# Side-chain replacements in an antibody Fv against an Actinomadura carbohydrate-binding protein

The target is a carbohydrate-binding protein from Actinomadura, or possibly one domain of it.

Target sequence: MAGASGSWLKFADAALGSSTGRVTARVAGTSATTIEVRLDRPDGPRAGTLTVPSTADDYTYKEITAPLTGARGDRDVYLVFKGETRLSTLSLTP

Starting Fv, numbered sequentially along each chain: VH: QVQLVQSGAEVKKPGSSVKVSCKASGGNFRESYISWVRQAPGQGLEWMGGILVKKGTPNYAQKFQGRVTITADESTSTAYMELSSLRSEDTAVYYCARERLTPFSSYGFDIWGQGTMVTVSS VL: DIQMTQSPSTLSASVGDRVTITCRASQSIKKYLAWYQQKPGKAPKLLIYKASNLQSGVPSRFSGSGSGTEFTLTISSLQPDDFATYYCQQSDEYPLTFGGGTKVEIK

Predicted starting complex, target first:
Amino acid sequence: MAGASGSWLKFADAALGSSTGRVTARVAGTSATTIEVRLDRPDGPRAGTLTVPSTADDYTYKEITAPLTGARGDRDVYLVFKGETRLSTLSLTP
Amino acid sequence: QVQLVQSGAEVKKPGSSVKVSCKASGGNFRESYISWVRQAPGQGLEWMGGILVKKGTPNYAQKFQGRVTITADESTSTAYMELSSLRSEDTAVYYCARERLTPFSSYGFDIWGQGTMVTVSS
Amino acid sequence: DIQMTQSPSTLSASVGDRVTITCRASQSIKKYLAWYQQKPGKAPKLLIYKASNLQSGVPSRFSGSGSGTEFTLTISSLQPDDFATYYCQQSDEYPLTFGGGTKVEIK
């Protein structure tokens, strides 16, 4: 799935545990950018930031990870794209 | 018309707990983020934590983690903040404040309770 | 935690003066900043959200500007009702943090 700058994906009712501390994503795209992980709203407080590298092309995926802070309990999680990138998987772990 | 009405002033001994209530009337309590902010005499504002009412999900400032419990009861439209192991430095006015949730925007804390004075003395 | 530094701590001004209060963040908070007014014995009142949006019912003499790390609250022509303490507050990340306040006093 490809995201554009200013767009976002909502993950409703994400079951965040008491110790969820990392976000991991597989991403592809030809421009370096970031994806912000925000809570409850697309402009809500930021729990983490994924640094998205440029990859060889839109088909070449890399796995990236970032720490999370304040990501506890059941809540809506928003991935806010700050540039064009493709996202294939997302996981939230301790 | 949205209002937040808090429980009355309390005097507590060191080591005890206090539980402050914040009753909402009007508006959409379920679609609110309720925060607790305290202000020691002559001091500035300090965010303690908050709760997303519809999810029951609290967030706490690290300074208060382990001493504060924030809850909400949709059936009575009331939020609660409980602070345990009280010290004299916990003497402050405690405010509840509301931020309305929308999918697209944060509007700041647009409605505040009147404040609850909590005095911790031996 | 994001530190919010307000300046000045105290400001003396006369009715009709243009007043400027500055708030600086220890890291970029983009535009996720609010301004509050507080009078003695009263709860804070929201003036500005997301750096520059005027809250409903707030007089148009109040305006906010800035992004990133530096923000300004301006009162274009100070009125008697405006003598109060003003606080900025960031919402870019938890914990939410306030500036130390700016007290605006009669000169």

All structures and binding outcomes here are computer predictions, and none has been measured.

## Step 1: VL Lys30Ser

VL Lys30, in CDR-L1, forms a salt bridge with target Glu36 but also lies close to target Arg38 and Arg46. Its replacement with serine is predicted to be beneficial, and the variant becomes the working design.

Ser30 makes no lasting contact. Elsewhere, VH Thr57 loses its packing on target Gly73, and VH Asn59 its hydrogen bond to the target Gly70 backbone. Removing a positive charge beside two arginines probably outweighs these losses and that of the salt bridge.

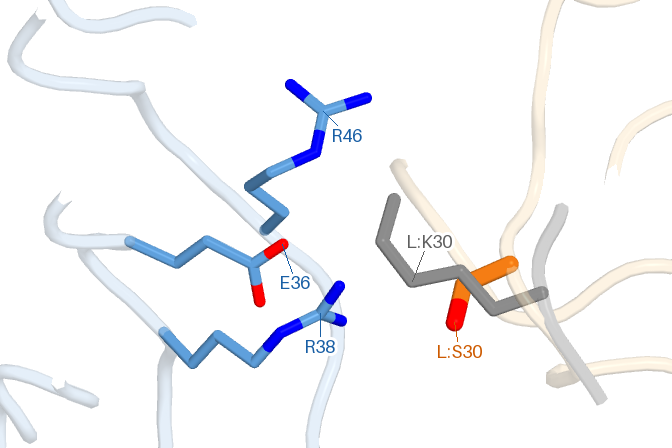
VL Lys30Ser, with the old side chain in gray, the new one in orange, and target Glu36, Arg38 and Arg46 in blue. These views use one predicted model apiece and draw its polar contacts as dashes; the text follows the consensus of the predictions, so the two can differ.

## Step 2: VL Lys50Asn and VL Asp92Val

VL Lys50, in CDR-L2, pairs with target Asp43. VL Asp92, in CDR-L3, forms salt bridges with target Arg38 and Arg46, plus a backbone-to-backbone hydrogen bond with the latter. Replacing both is predicted to be strongly deleterious.

No reliable binding arrangement emerges. Neither neutral side chain can form a salt bridge, a plausible cause, although their separate costs are unknown.

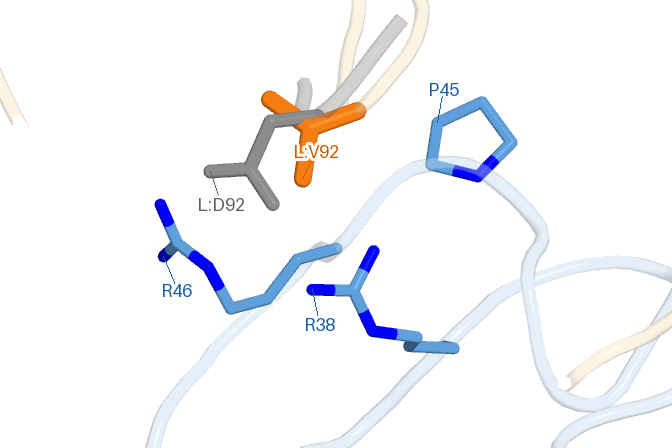
VL Asp92Val, overlaid on the earlier pose, with target Arg38, Pro45 and Arg46.

## Step 3: VH Phe104Lys and VL Glu93Tyr

VH Phe104, in CDR-H3, rests against target Trp8, while VL Glu93, in CDR-L3, pairs with target Arg46. The prediction for these replacements is deleterious.

Lys104 only grazes target Pro42, and Tyr93 packs on Arg46 without offering an opposite charge. VL Tyr94 gains a hydrogen bond to target Asp40, apparently too little to offset a lost aromatic contact and salt bridge.

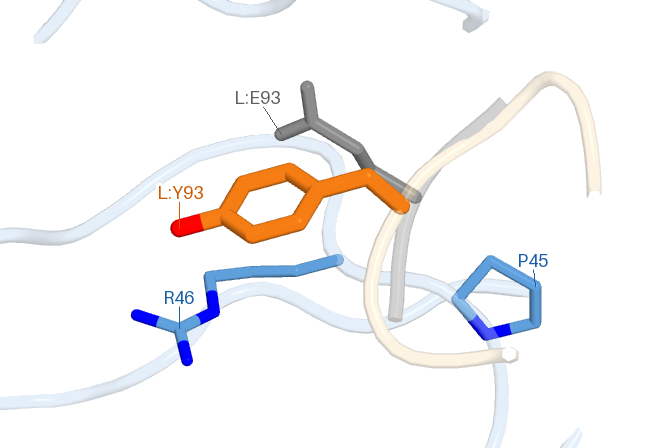
VL Glu93Tyr beside target Pro45 and Arg46.

## Step 4: VL Tyr32Gln and VL Tyr94Ile

VL Tyr32, in CDR-L1, lies against target Arg38 and Asp43, and VL Tyr94, in CDR-L3, against target Leu39 and Pro45. Exchanging both is predicted to be severely deleterious.

The Fv has no dependable placement on the target. Two broad rings are removed at once, so either loss could be responsible.

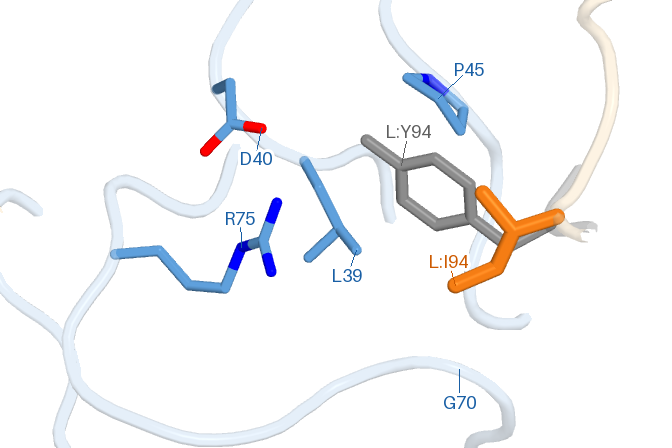
VL Tyr94Ile, superposed on the earlier pose, with target Leu39, Asp40, Pro45, Gly70 and Arg75.

## Step 5: VL Tyr94Ile

Here only VL Tyr94, the ring covering target Leu39 and Pro45, is replaced. Isoleucine is predicted to be strongly deleterious.

This change alone leaves the docking uncertain, so it could account for step 4. Hydrophobicity seems insufficient here: a short, branched side chain probably lacks the ring's reach and the flat face that suits a proline.

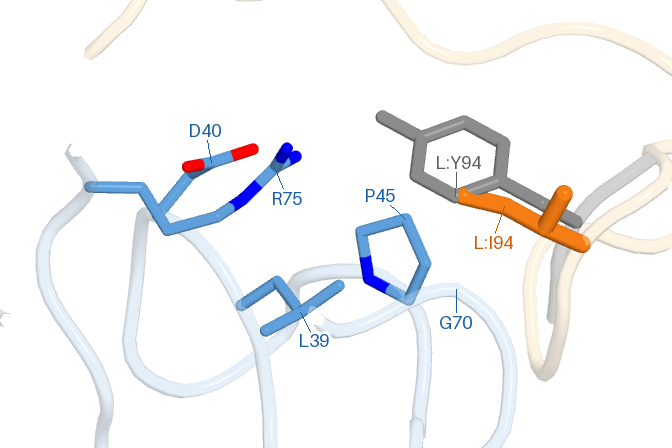
VL Tyr94Ile among target Leu39, Asp40, Pro45, Gly70 and Arg75.

## Step 6: VH Glu99His and VL Asp92Thr

VH Glu99, in CDR-H3, forms a salt bridge with target Arg41, as VL Asp92 does with target Arg38 and Arg46. A strongly deleterious effect is predicted for the pair.

No well-defined complex results. Histidine and threonine can make hydrogen bonds, but the likely problem is that these arginines lose carboxylate partners on both antibody chains.

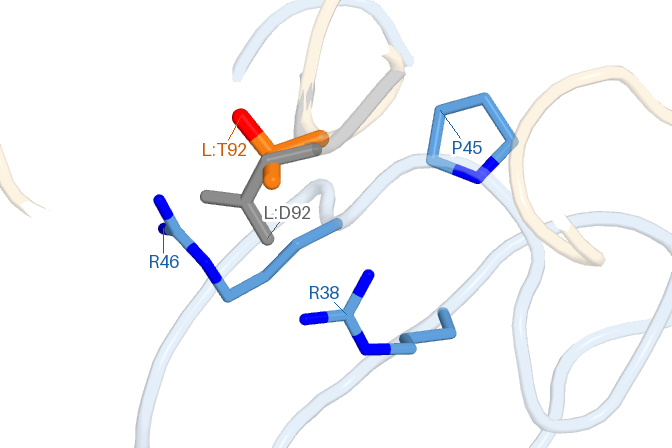
VL Asp92Thr, placed on the earlier pose, near target Arg38, Pro45 and Arg46.

## Step 7: VH Thr102Gln and VL Tyr32Trp

VH Thr102, in CDR-H3, brushes target Arg41, and VL Tyr32 packs on target Arg38 and Asp43. Enlarging both is predicted to be deleterious.

Gln102 and Trp32 meet the same target residues in much the same way as their predecessors, so the contacts do not explain the decline.

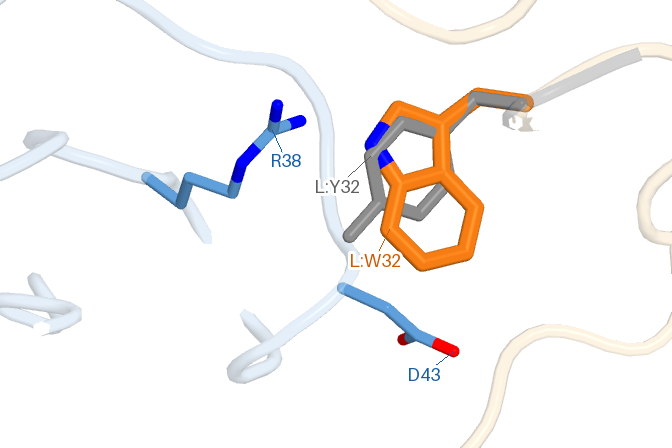
VL Tyr32Trp with target Arg38 and Asp43.

## Step 8: VH Lys55Tyr and VH Tyr107Gly

VH Lys55, in CDR-H2, makes salt bridges with target Asp13 and Asp76. VH Tyr107, in CDR-H3, has no persistent target contact. Together the replacements are predicted to be beneficial, and both enter the working design.

Tyr55 spreads across target Asp13, Asp74, Arg75 and Asp76 and hydrogen-bonds to Asp76, which also gains a salt bridge from VH Lys54. VH Leu52 now packs on target Arg75, and VH Thr57 returns to target Gly73. Gly107 remains out of contact, while VH Phe104 leaves target Trp8 and VH Ser106 loses its backbone hydrogen bond to target Asp43.

The ring may add surface contact while the neighboring lysine takes over charge pairing. Glycine could also contribute by altering CDR-H3, so neither replacement can be credited alone.

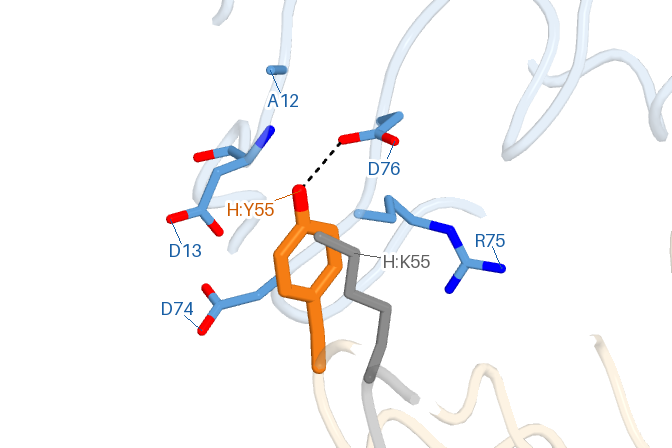
VH Lys55Tyr with target Ala12, Asp13, Asp74, Arg75 and Asp76.

## Step 9: VH Thr57His and VL Ser91Leu

VH Thr57, in CDR-H2, sits against target Gly73 and hydrogen-bonds to the target Asp74 backbone. VL Ser91, in CDR-L3, lightly touches target Gly44 and Pro45. This combination is predicted to be highly deleterious.

The complex cannot be placed with confidence. Both original residues are small and approach glycine-containing loops, so bulkier side chains may crowd one site or both.

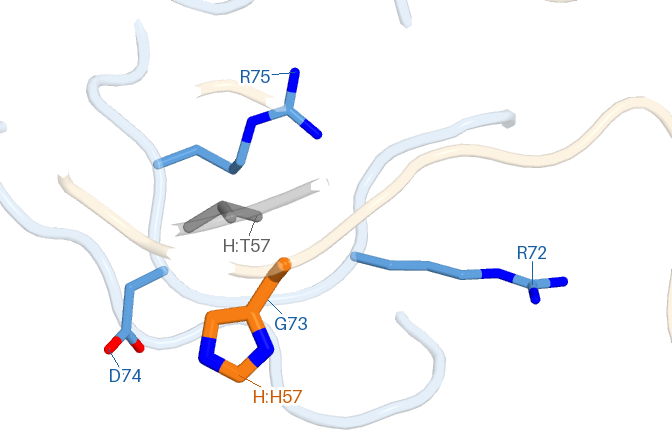
VH Thr57His alongside target Arg72, Gly73, Asp74 and Arg75.

## Step 10: VH Tyr55Val and VL Tyr94Ile

VH Tyr55 covers target Asp13 and Asp74 through Asp76, hydrogen-bonding to the last, and VL Tyr94 covers target Leu39 and Pro45. The predicted effect of replacing both is strongly deleterious.

No trustworthy pose is found. Ile94 did the same by itself in step 5, so little can be learned about Val55.

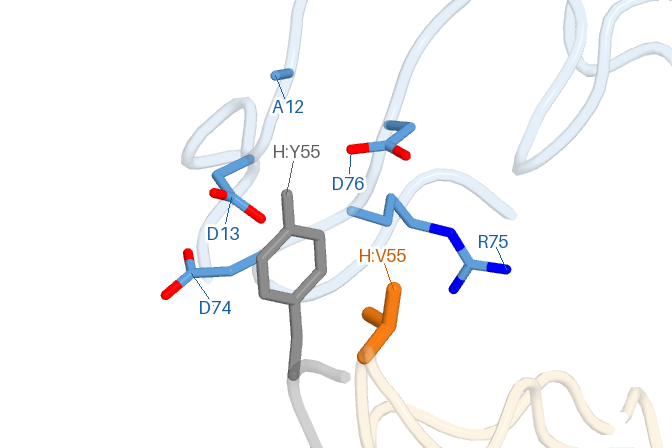
VH Tyr55Val with target Ala12, Asp13, Asp74, Arg75 and Asp76.

## Step 11: VH Tyr55Phe and VL Tyr94Val

The same tyrosines change, VH Tyr55 at the target's aspartate cluster and VL Tyr94 at target Leu39 and Pro45. These replacements are predicted to be severely deleterious.

The binding arrangement is again unresolved. Phe55 keeps a ring but lacks the hydroxyl, while Val94 is even shorter than isoleucine. The missing VL ring could suffice as an explanation, leaving the hydroxyl's value unsettled.

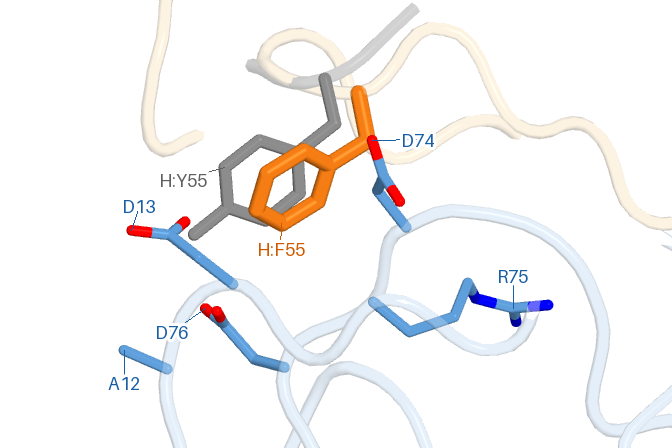
VH Tyr55Phe near target Ala12, Asp13, Asp74, Arg75 and Asp76.

## Step 12: VH Gly107Glu and VL Asp92Arg

VH Gly107 makes no stable target contact, whereas VL Asp92 pairs with target Arg38 and Arg46. For these two replacements, the prediction is strongly deleterious.

The Fv adopts a different pose, with Arg92 hydrogen-bonding to target Ser5 and packing on target Gly6. Glu107 stays out of contact. Charge reversal beside two arginines probably disfavors the original arrangement, though an indirect effect of Glu107 remains possible.

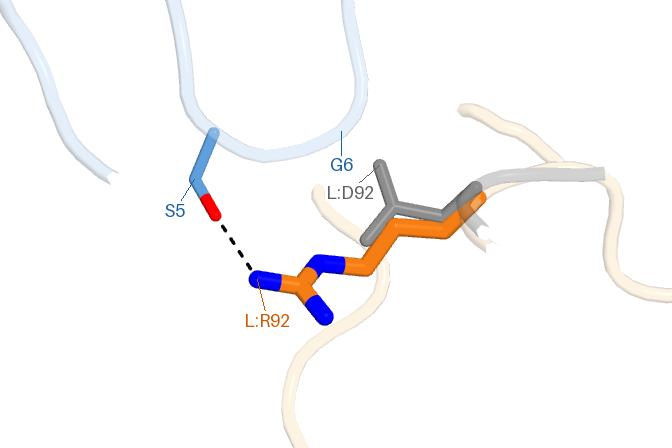
VL Asp92Arg, with the old binder laid onto the new pose, beside target Ser5 and Gly6.

## Step 13: VH Leu52Val and VH Pro103Leu

VH Leu52, in CDR-H2, packs on target Asp40 and Arg75, and VH Pro103, in CDR-H3, on target Pro42. The pair is predicted to be beneficial and is carried into the working design.

Val52 only skims its former partners, while Leu103 keeps Pro42 and also reaches target Trp8. Renewed nonpolar contact with that tryptophan is an attractive explanation, but the two replacements are not tested separately.

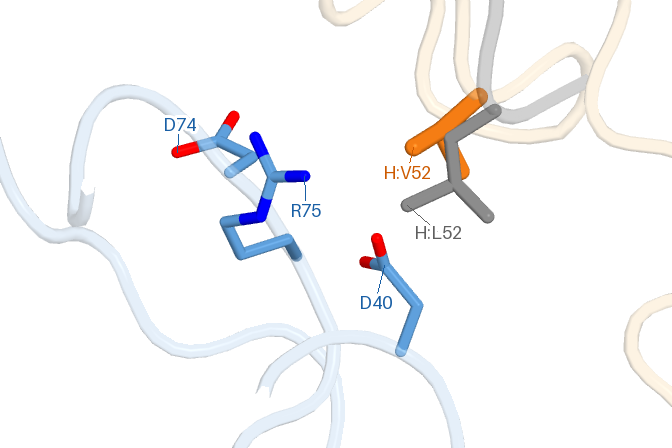
VH Leu52Val with target Asp40, Asp74 and Arg75.

## Step 14: VH Thr102Ser and VL Leu96Val

VH Thr102 makes glancing contact with target Arg41, as VL Leu96, in CDR-L3, does with target Pro45. Trimming both is predicted to be deleterious.

Neither smaller residue holds a contact, although VL Lys50 gains packing on target Asp43. Even light contacts may help fill the interface or support the loops.

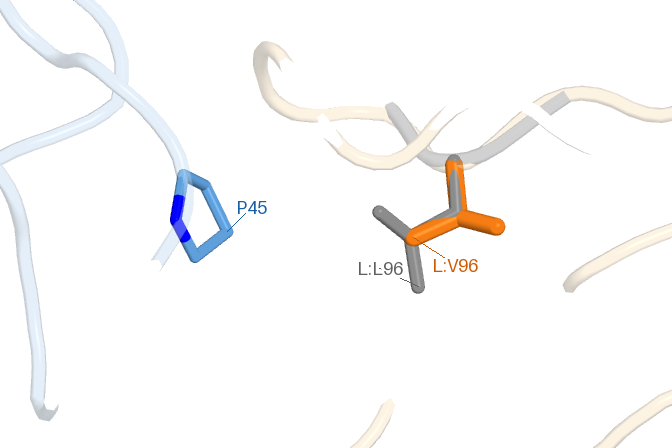
VL Leu96Val beside target Pro45.

## Step 15: VH Leu103Phe and VL Asp92Asn

VH Leu103 lies on target Trp8 and Pro42, and VL Asp92 bridges target Arg38 and Arg46. A deleterious outcome is predicted for this pair.

Phe103 keeps both packing partners. Asn92 retains the backbone hydrogen bond with Arg46 and hydrogen-bonds to Arg38, but the salt bridges disappear. Since asparagine nearly matches aspartate in shape, lost charge is the likelier cause, though Phe103 may contribute.

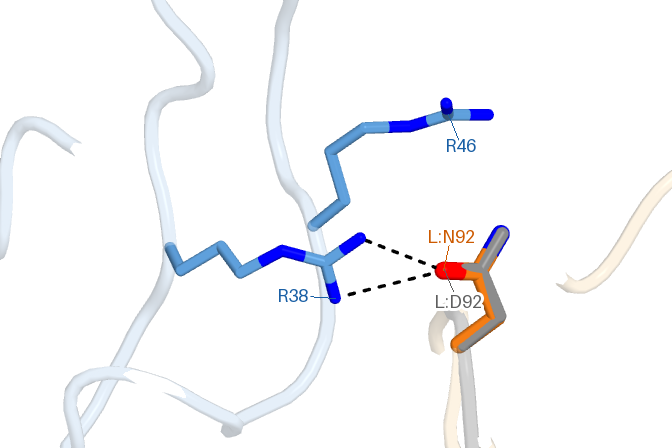
VL Asp92Asn with target Arg38 and Arg46.

## The final design

The best design is the one from step 13, carrying VL Lys30Ser and VH Leu52Val, Lys55Tyr, Pro103Leu and Tyr107Gly. Its interface is modelled with confidence, and it is predicted to bind far better than the starting Fv.

Final sequence: VH: QVQLVQSGAEVKKPGSSVKVSCKASGGNFRESYISWVRQAPGQGLEWMGGIVVKYGTPNYAQKFQGRVTITADESTSTAYMELSSLRSEDTAVYYCARERLTLFSSGGFDIWGQGTMVTVSS VL: DIQMTQSPSTLSASVGDRVTITCRASQSISKYLAWYQQKPGKAPKLLIYKASNLQSGVPSRFSGSGSGTEFTLTISSLQPDDFATYYCQQSDEYPLTFGGGTKVEIK

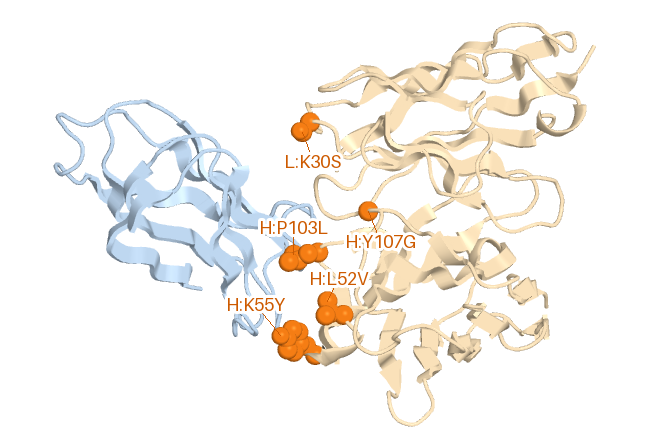
The final complex, with the target in pale blue, the Fv in pale orange and the side chains that differ from the start as orange spheres.

## What this target wants from a binder

The predictions favor acidic partners for the target's arginines: VL Asp92 for Arg38 and Arg46, VL Glu93 for Arg46, and VH Glu99 for Arg41. Lysines suit the target's aspartates, with VL Lys50 at Asp43 and VH Lys54 at Asp76.

The favored packing comes from VL Tyr94 on target Leu39 and Pro45, VL Tyr32 on target Arg38 and Asp43, and VH Tyr55 across the aspartate cluster. VH Leu101 covers target Arg41, and VH Leu103 covers target Trp8 and Pro42. Compact polar residues, VH Thr57 and Asn59, supply hydrogen bonds to target Asp74 and Arg75, respectively.

The predictions argue against positive charge near target Arg38 and Arg46, loss of the acidic partners, a branched aliphatic residue at VL 94, and added bulk at VH 57 and VL 91 together. Only the preferences at VL 30 and VL 94 rest on single replacements; the others are inferred from paired changes or modelled contacts.